The target is tRNA-2-methylthio-N(6)-dimethylallyladenosine synthase from Chloroflexota, or possibly one domain of it. The site spans a helix near the start of the chain, the strand after it, and nearby strands and loops.

Target sequence: MRRQYSRSEYIDLIAKIRETIPEVALNTDIIVGFPGETEKQFQHTVDLLEELRFDKVHCASYSSRPGTIASRGMDDSVTEEEKTRRRQVVDAQQEKIQTEINAKFVGRYEEVLVEGRRRGKWQGRTRSHKLVFFESEAYHHGELVTVKIERSSPWSLQGTLAVEAQLLTNRGDN

The starting minibinder, 69 residues long: SMAEPTEPVIEGLRELARRSRRRRDPATGRPRLPERDGSLRVSIDVFASPDGDRIVVRLSDGRRFVLEN

The predicted pose of the binder on its target:
Amino acid sequence: MRRQYSRSEYIDLIAKIRETIPEVALNTDIIVGFPGETEKQFQHTVDLLEELRFDKVHCASYSSRPGTIASRGMDDSVTEEEKTRRRQVVDAQQEKIQTEINAKFVGRYEEVLVEGRRRGKWQGRTRSHKLVFFESEAYHHGELVTVKIERSSPWSLQGTLAVEAQLLTNRGDN
Amino acid sequence: SMAEPTEPVIEGLRELARRSRRRRDPATGRPRLPERDGSLRVSIDVFASPDGDRIVVRLSDGRRFVLEN
Repeated sequence: MRRQYSRSEYIDLIAKIRETIPEVALNTDIIVGFPGETEKQFQHTVDLLEELRFDKVHCASYSSRPGTIASRGMDDSVTEEEKTRRRQVVDAQQEKIQTEINAKFVGRYEEVLVEGRRRGKWQGRTRSHKLVFFESEAYHHGELVTVKIERSSPWSLQGTLAVEAQLLTNRGDN
Repeated sequence: SMAEPTEPVIEGLRELARRSRRRRDPATGRPRLPERDGSLRVSIDVFASPDGDRIVVRLSDGRRFVLEN
């Protein structure tokens, strides 16, 4: 007998994934403003995103194409203004969630594969694809380094090389 | 109920974790980049259908799992 996955079953799956790999990054795609989407349905989506706390959400507004049922006068009942509002709600919510997730990295030592240099800083990625910036006068392109995370934003982490951070901590001088 | 088996997803996740470990080239000591994205990333999407909902789990190494009622 077929039955619909419940909200709790979906939440339990995600919890099991995170239990299996605690450092996993979870992503999802969301379309808002699809034909007939009610405010109540949209609010259920917002509530689910709050509960699940994805590391990244790709949120897009529904867009009909010429020649589709919607473009031929079929119901496209969500206005462009409302689509924009719904996207903005999701984006603002996700910014808050990512702020909270990334703040937990502060004080941690993270392995970073250095990809290049941008605006005077080295740039790289953690195992879970978190963006990390750090400063160093040495050449690090293509290196696997350990970074002590000192600060976070919704979009990136910033820190210092672990060797340099340890030296600062261990010295009694200036 | 929670009767739908998730064990293939969990096995795939454990393999992803093993494969995502950054390795070094024994000849040069430099990190080896995997040919595919070996990061610890998972996409999870829900699709409604007339026959019930599907959950699609995609691992960053390219594996996909479809979970249905």

Nothing here is measured in a lab: every structure and outcome is a computer prediction. Each trial changes the binder that ranks highest so far, called the current lead.

## Trial 1

What happens with valine in place of Ile10 and phenylalanine in place of Ile44? The result is a large predicted loss. Val10 still meets the target's Lys16 and adds its Thr20. Phe44, on the binder's first strand, trades the target's Leu26 for its Phe54, while binder Asp45 next door loses its hydrogen bonds. The ring may disturb the paired strands.

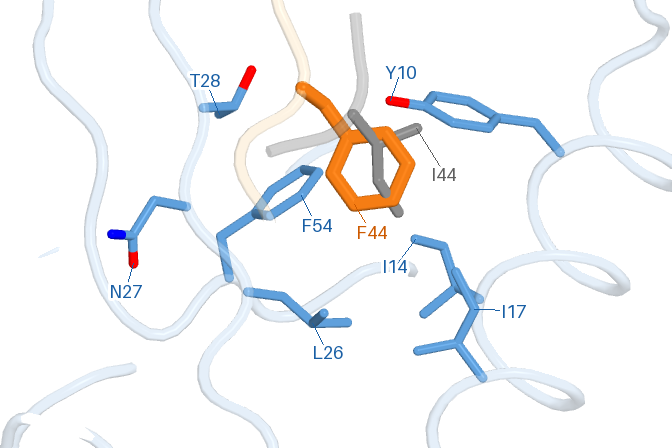
Phenylalanine in place of Ile44 near target Tyr10, Leu26 and Phe54, with the old side chain gray, the new one orange and the target blue. Only one of the repeated predictions is pictured each time, with dashes for its possible hydrogen bonds; the text counts only contacts that most of the models share.

## Trial 2

How does the binder fare with tyrosine in place of Met2, lysine in place of Leu40, tryptophan in place of Asp51 and glutamine in place of Asp53? Predicted binding is weaker. Lys40 keeps its backbone bonds but stops packing against the target's Arg127, perhaps because both are positive. Gln53 gains a hydrogen bond, but neither new aromatic residue finds a lasting contact.

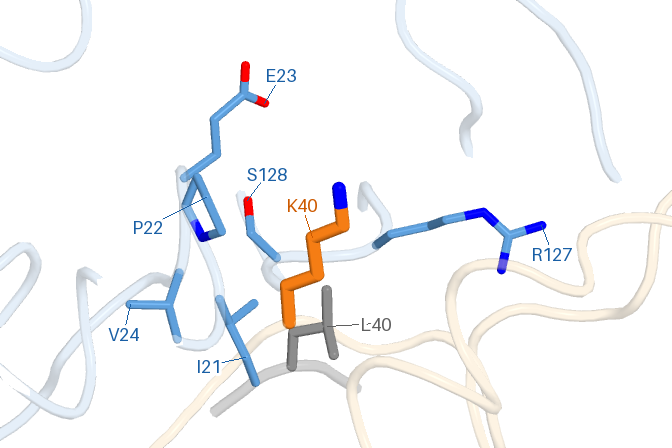
Lysine in place of Leu40, near target Ile21, Arg127 and Ser128.

## Trial 3

What comes of glutamate in place of Ala17 and aspartate in place of Ser43? The modelled interaction gets stronger, and this design becomes the current lead. On the binder's helix, Ala17 offered the target's Arg127 only a backbone hydrogen bond. Glu17 forms a salt bridge with it and still rests against target Ile21. Binder position 43 only grazes target Asn27 either way, so the charge pair is the likelier cause.

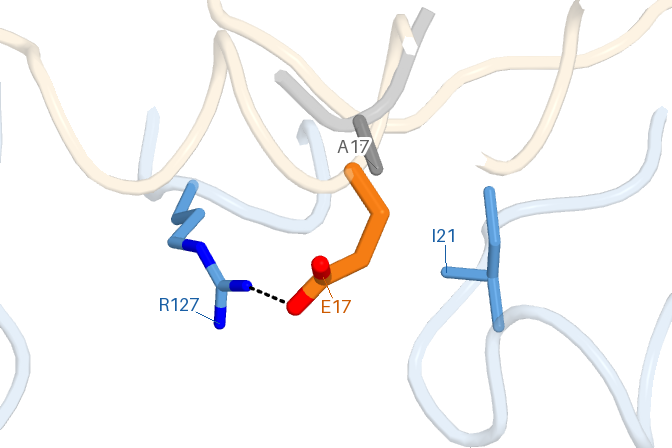
Glutamate in place of Ala17, beside target Ile21 and Arg127.

## Trial 4

How does the model respond to glycine in place of Leu13, glutamate in place of Arg41, serine in place of Asp43 and phenylalanine in place of Leu67? Predicted binding is far weaker, and the binder has no reliable placement. Leu13 lay against the target's Ile17, Thr20 and Ile21, and Arg41 against its Asn27 and His129. Glycine removes a side chain and tends to loosen helices, but any of the changes could contribute.

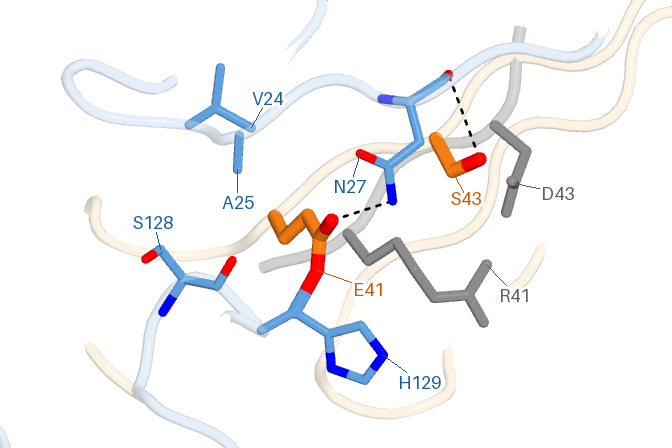
Glutamate in place of Arg41 and serine in place of Asp43, near target Asn27 and His129.

## Trial 5

And with leucine in place of Glu17 and tyrosine in place of Leu40? This pair is inferior by the score. Tyr40 reaches further, touching the target's Glu23 and Val24 and hydrogen bonding to its Arg127. Leu17, however, cannot form the salt bridge, and binder Ser20 lets go of the same arginine. The added packing apparently does not repay these losses.

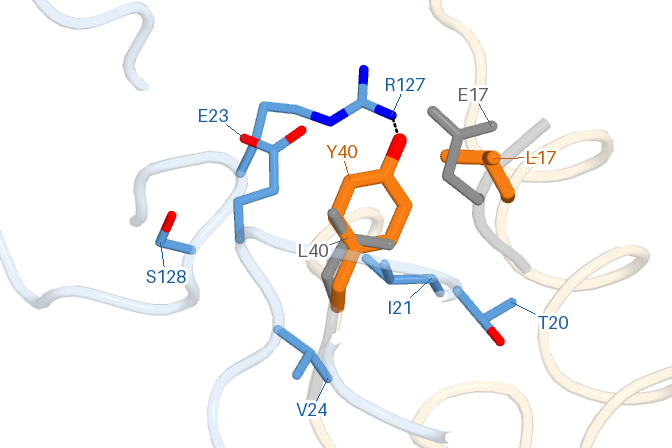
Tyrosine in place of Leu40 and leucine in place of Glu17, near target Ile21, Val24 and Arg127.

## Trial 6

What follows from tryptophan in place of Leu13 and phenylalanine in place of Leu16? A large predicted loss follows, with the binder's position left uncertain. Leu16 only brushed the target, whereas Leu13 sat directly against the target's helix. Tryptophan may be too bulky for that space.

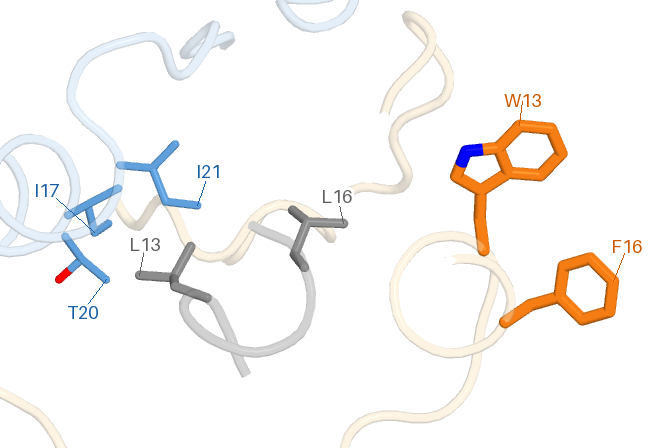
Tryptophan in place of Leu13 and phenylalanine in place of Leu16, laid onto the current lead's pose near target Ile17, Thr20 and Ile21.

## Trial 7

What is the effect of tyrosine in place of Ile44 and tryptophan in place of Ile55? The modelled interaction gets much weaker, and no dependable arrangement emerges. Both isoleucines lay against the target's Tyr10, and Ile44 also met its Ile14, Ile17 and Leu26. Two large rings probably crowd this hydrophobic patch.

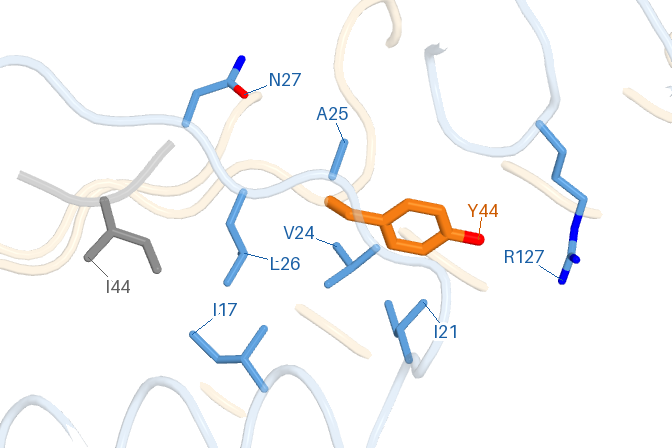
Tyrosine in place of Ile44, laid onto the current lead's pose near target Ile17, Leu26 and Asn27.

## Trial 8

Where do glutamate in place of Leu40 and arginine in place of Asn69 take the design? They bring a predicted loss. Arg69, at the binder's tail, gains a salt bridge with the target's Glu9. But Glu40 gives up leucine's packing and its backbone bonds to target Ala25 and Arg127, and the binder shifts. This suggests that Leu40 helps keep the strands aligned.

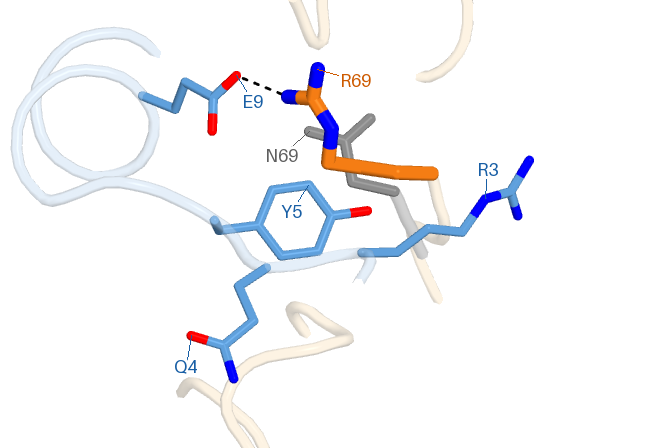
Arginine in place of Asn69, near target Arg3, Tyr5 and Glu9.

## Trial 9

What about threonine in place of Ser39 and lysine in place of Val46? Predicted binding is essentially unchanged, and the current lead stays. Threonine retains a hydroxyl and the hydrogen bond to the target's His129. Lys46 lies against target Tyr10 as valine did, plausibly through the hydrocarbon part of its side chain.

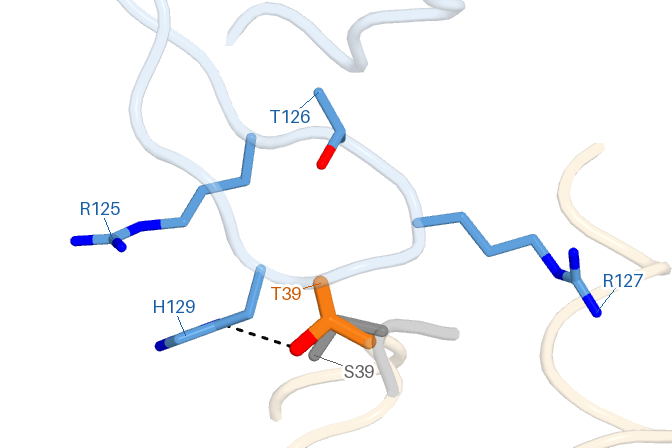
Threonine in place of Ser39, near target Arg127 and His129.

## Trial 10

What results from alanine in place of Glu17, leucine in place of Pro31, tyrosine in place of Asp53 and glutamine in place of Asn69? Predicted binding weakens. Ala17 forfeits the salt bridge to the target's Arg127, and Leu31 loses touch with its Glu143. Tyr53 spreads along target Tyr5, Ser6 and Arg7, while Gln69 keeps asparagine's contacts. The missing charge pair is again a reasonable suspect.

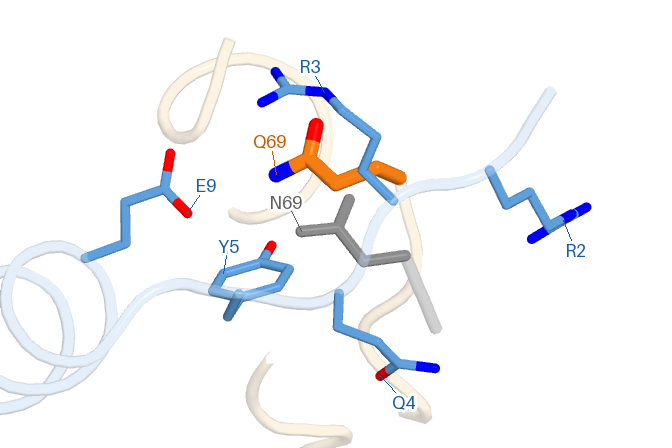
Glutamine in place of Asn69, near target Arg3 and Tyr5.

## Trial 11

How do phenylalanine in place of Leu16 and alanine in place of Gly38 compare with the current lead? They are inferior by the score. Phe16 only skims the target's Ile21, and Ala38, in a binder loop, gains a contact with its Leu113. Elsewhere, binder Asp45 loses its hydrogen bond to target Thr28. The contacts offer no clear explanation.

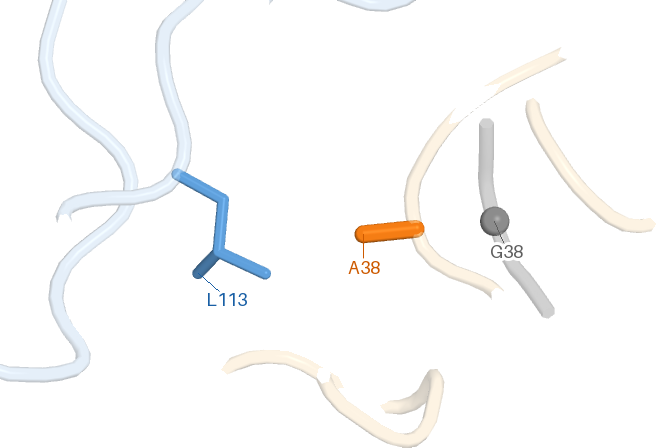
Alanine in place of Gly38, beside target Leu113.

## Trial 12

What do methionine in place of Leu13 and alanine in place of Asp51 do? Predicted binding falls sharply. Met13 keeps the target's Ile17 and Ile21 but misses its Thr20, and binder Ile44 also loses target Ile17. Asp51 had little contact to give up, so the longer methionine may be unsettling the packing, though the visible differences are modest for such a drop.

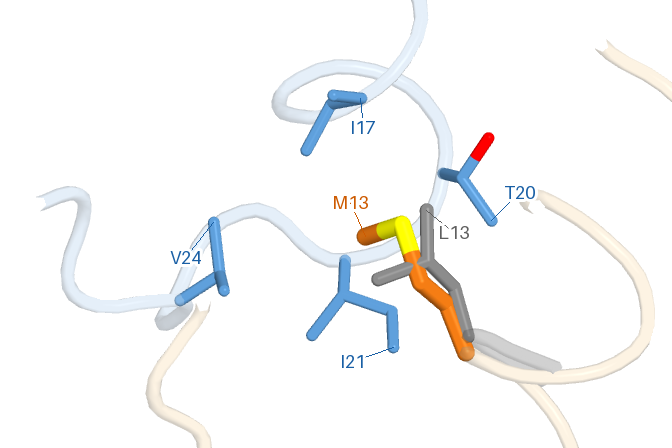
Methionine in place of Leu13, near target Ile17, Thr20 and Ile21.

## Trial 13

What happens with lysine in place of Leu13, isoleucine in place of Val42, phenylalanine in place of Asp51 and tryptophan in place of Arg54? The predicted loss is large, and the model cannot place the binder with confidence. Lys13 would bring a charge against the target's Ile17 and Ile21, and Ile42 would add bulk by its Val24 and Leu26. Either could be costly; the other two binder positions were peripheral.

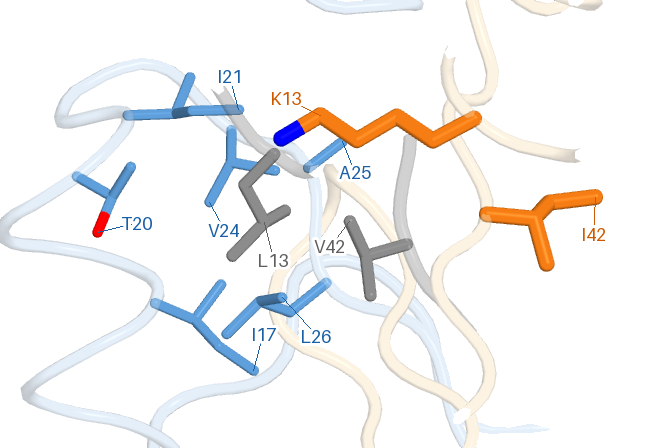
Isoleucine in place of Val42 and lysine in place of Leu13, laid onto the current lead's pose near target Ile17, Ile21, Val24 and Leu26.

## Trial 14

How does the design fare with methionine in place of Arg23, serine in place of Asp51, leucine in place of Ile55 and tyrosine in place of Glu68? The modelled interaction gets weaker. Arg23 lay against the target's Arg127 and Leu144, and Glu68 formed a salt bridge with its Arg2; neither replacement holds a contact. Leu55 also loses target Leu13. The cost may be spread over these losses.

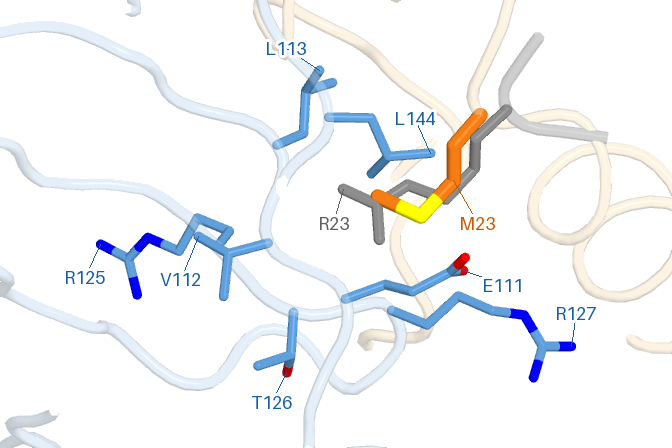
Methionine in place of Arg23, near target Glu111, Arg127 and Leu144.

## Trial 15

What comes of glutamine in place of Pro5, alanine in place of Leu13, valine in place of Ile44 and tyrosine in place of Val46? Together they give a predicted gain and become the current lead. Ala13 still touches the target's Thr20 and Ile21, and binder Ile10 now reaches target Ile17. Val44 packs only against target Tyr10 but preserves the strand's backbone bonds. Tyr46 adds target Ser6, while Gln5 makes no lasting contact.

Smaller side chains at binder positions 13 and 44 may let the surfaces settle together, with alanine supporting the helix as glycine would not. No single change can be credited, however.

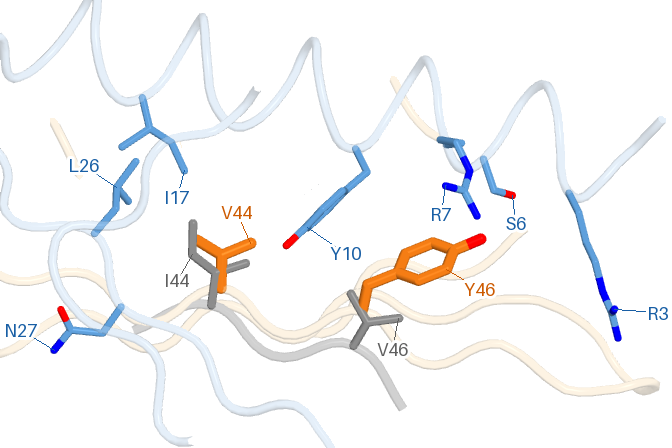
Valine in place of Ile44 and tyrosine in place of Val46, near target Ser6, Tyr10 and Asn27.

## Trial 16

And with arginine in place of Ser20 and phenylalanine in place of Tyr46? Predicted binding is weaker. Ser20 both packed against and hydrogen bonded to the target's Arg127; Arg20 has only a backbone bond and brings a like charge. Phe46 keeps target Tyr10 but trades its Ser6 for its Tyr5. Charge repulsion and the missing hydroxyl are both possible causes.

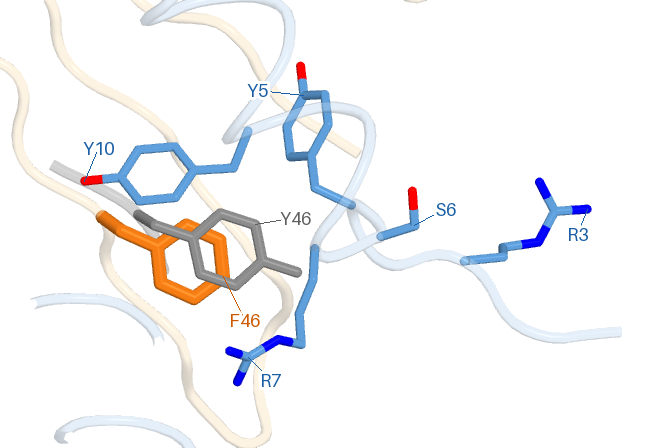
Phenylalanine in place of Tyr46, near target Tyr5, Ser6 and Tyr10.

## Trial 17

What follows from glutamate in place of Arg21, phenylalanine in place of Leu40, glutamine in place of Val44 and alanine in place of Gly52? The design is far inferior by the score, with no trustworthy docking. Glu21 would remove a like charge near the target's Arg127. Any such benefit may be outweighed by a ring at binder position 40 and a polar Gln44 facing the hydrophobic patch.

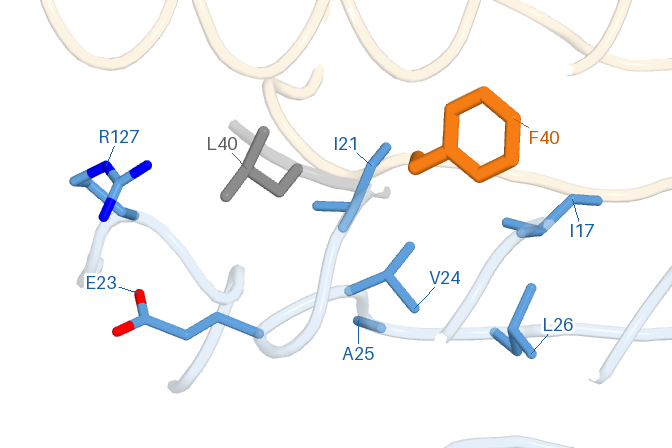
Phenylalanine in place of Leu40, laid onto the current lead's pose near target Ile21, Ala25 and Arg127.

## Trial 18

What is the effect of glutamine in place of Glu17, methionine in place of Pro31, glutamine in place of Asp37 and tyrosine in place of Val42? The modelled interaction gets far weaker. Gln17 resembles glutamate in shape but lacks its charge, and the salt bridge to the target's Arg127 disappears. Gln37 loses the hydrogen bond to target His129, and Met31 loses target Glu143. Tyr42 adds a contact with target Ile21, apparently too little to compensate.

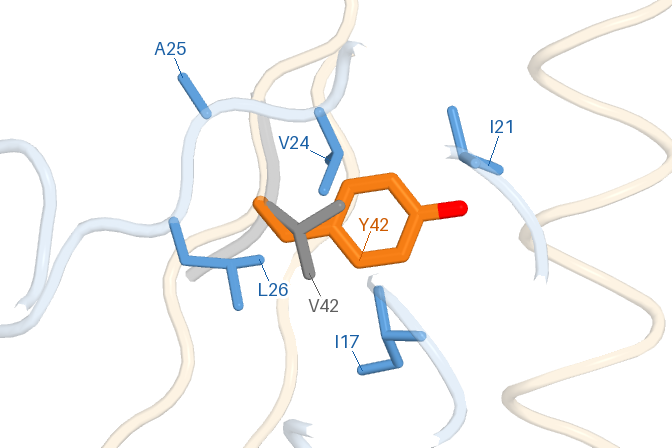
Tyrosine in place of Val42, near target Ile21, Val24 and Leu26.

## What the target wants

The best design comes from trial 15, carrying Gln5, Ala13, Val44 and Tyr46 along with Glu17 and Asp43 from trial 3. Its predicted binding is far stronger than that of the start, and its interface is modelled with confidence.

Final sequence: SMAEQTEPVIEGARELERRSRRRRDPATGRPRLPERDGSLRVDVDYFASPDGDRIVVRLSDGRRFVLEN

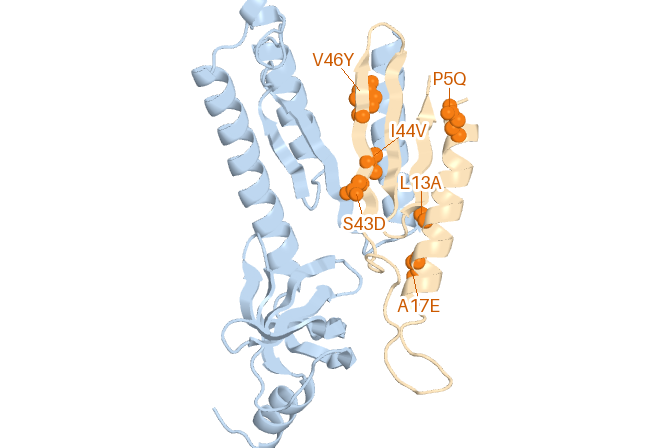
The final complex, with the target pale blue, the binder pale orange and side chains that differ from the start as orange spheres.

The predictions favor a binder whose Leu40, Val42 and Val44 pair through their backbones with the target's Ala25, Asn27, Thr28 and Arg127. These positions appear to suit compact, nonpolar side chains. Binder position 13 does best as alanine against the target's helix, and Tyr46 and Ile55 cover target Tyr10.

Around the target's Arg127, the predictions favor a negative charge at binder position 17 and a small serine at 20. Binder Asp37 and a hydroxyl at 39 engage target His129, while binder Arg23 and Pro31 lie against target Leu144.

Since every trial combines changes, the cautions are inferences too. The predictions argue against aromatic rings at binder positions 13, 40, 42 and 44, against glycine, methionine or lysine at 13, against charge at 40 or a polar side chain at 44, and against giving up the salt bridge from Glu17.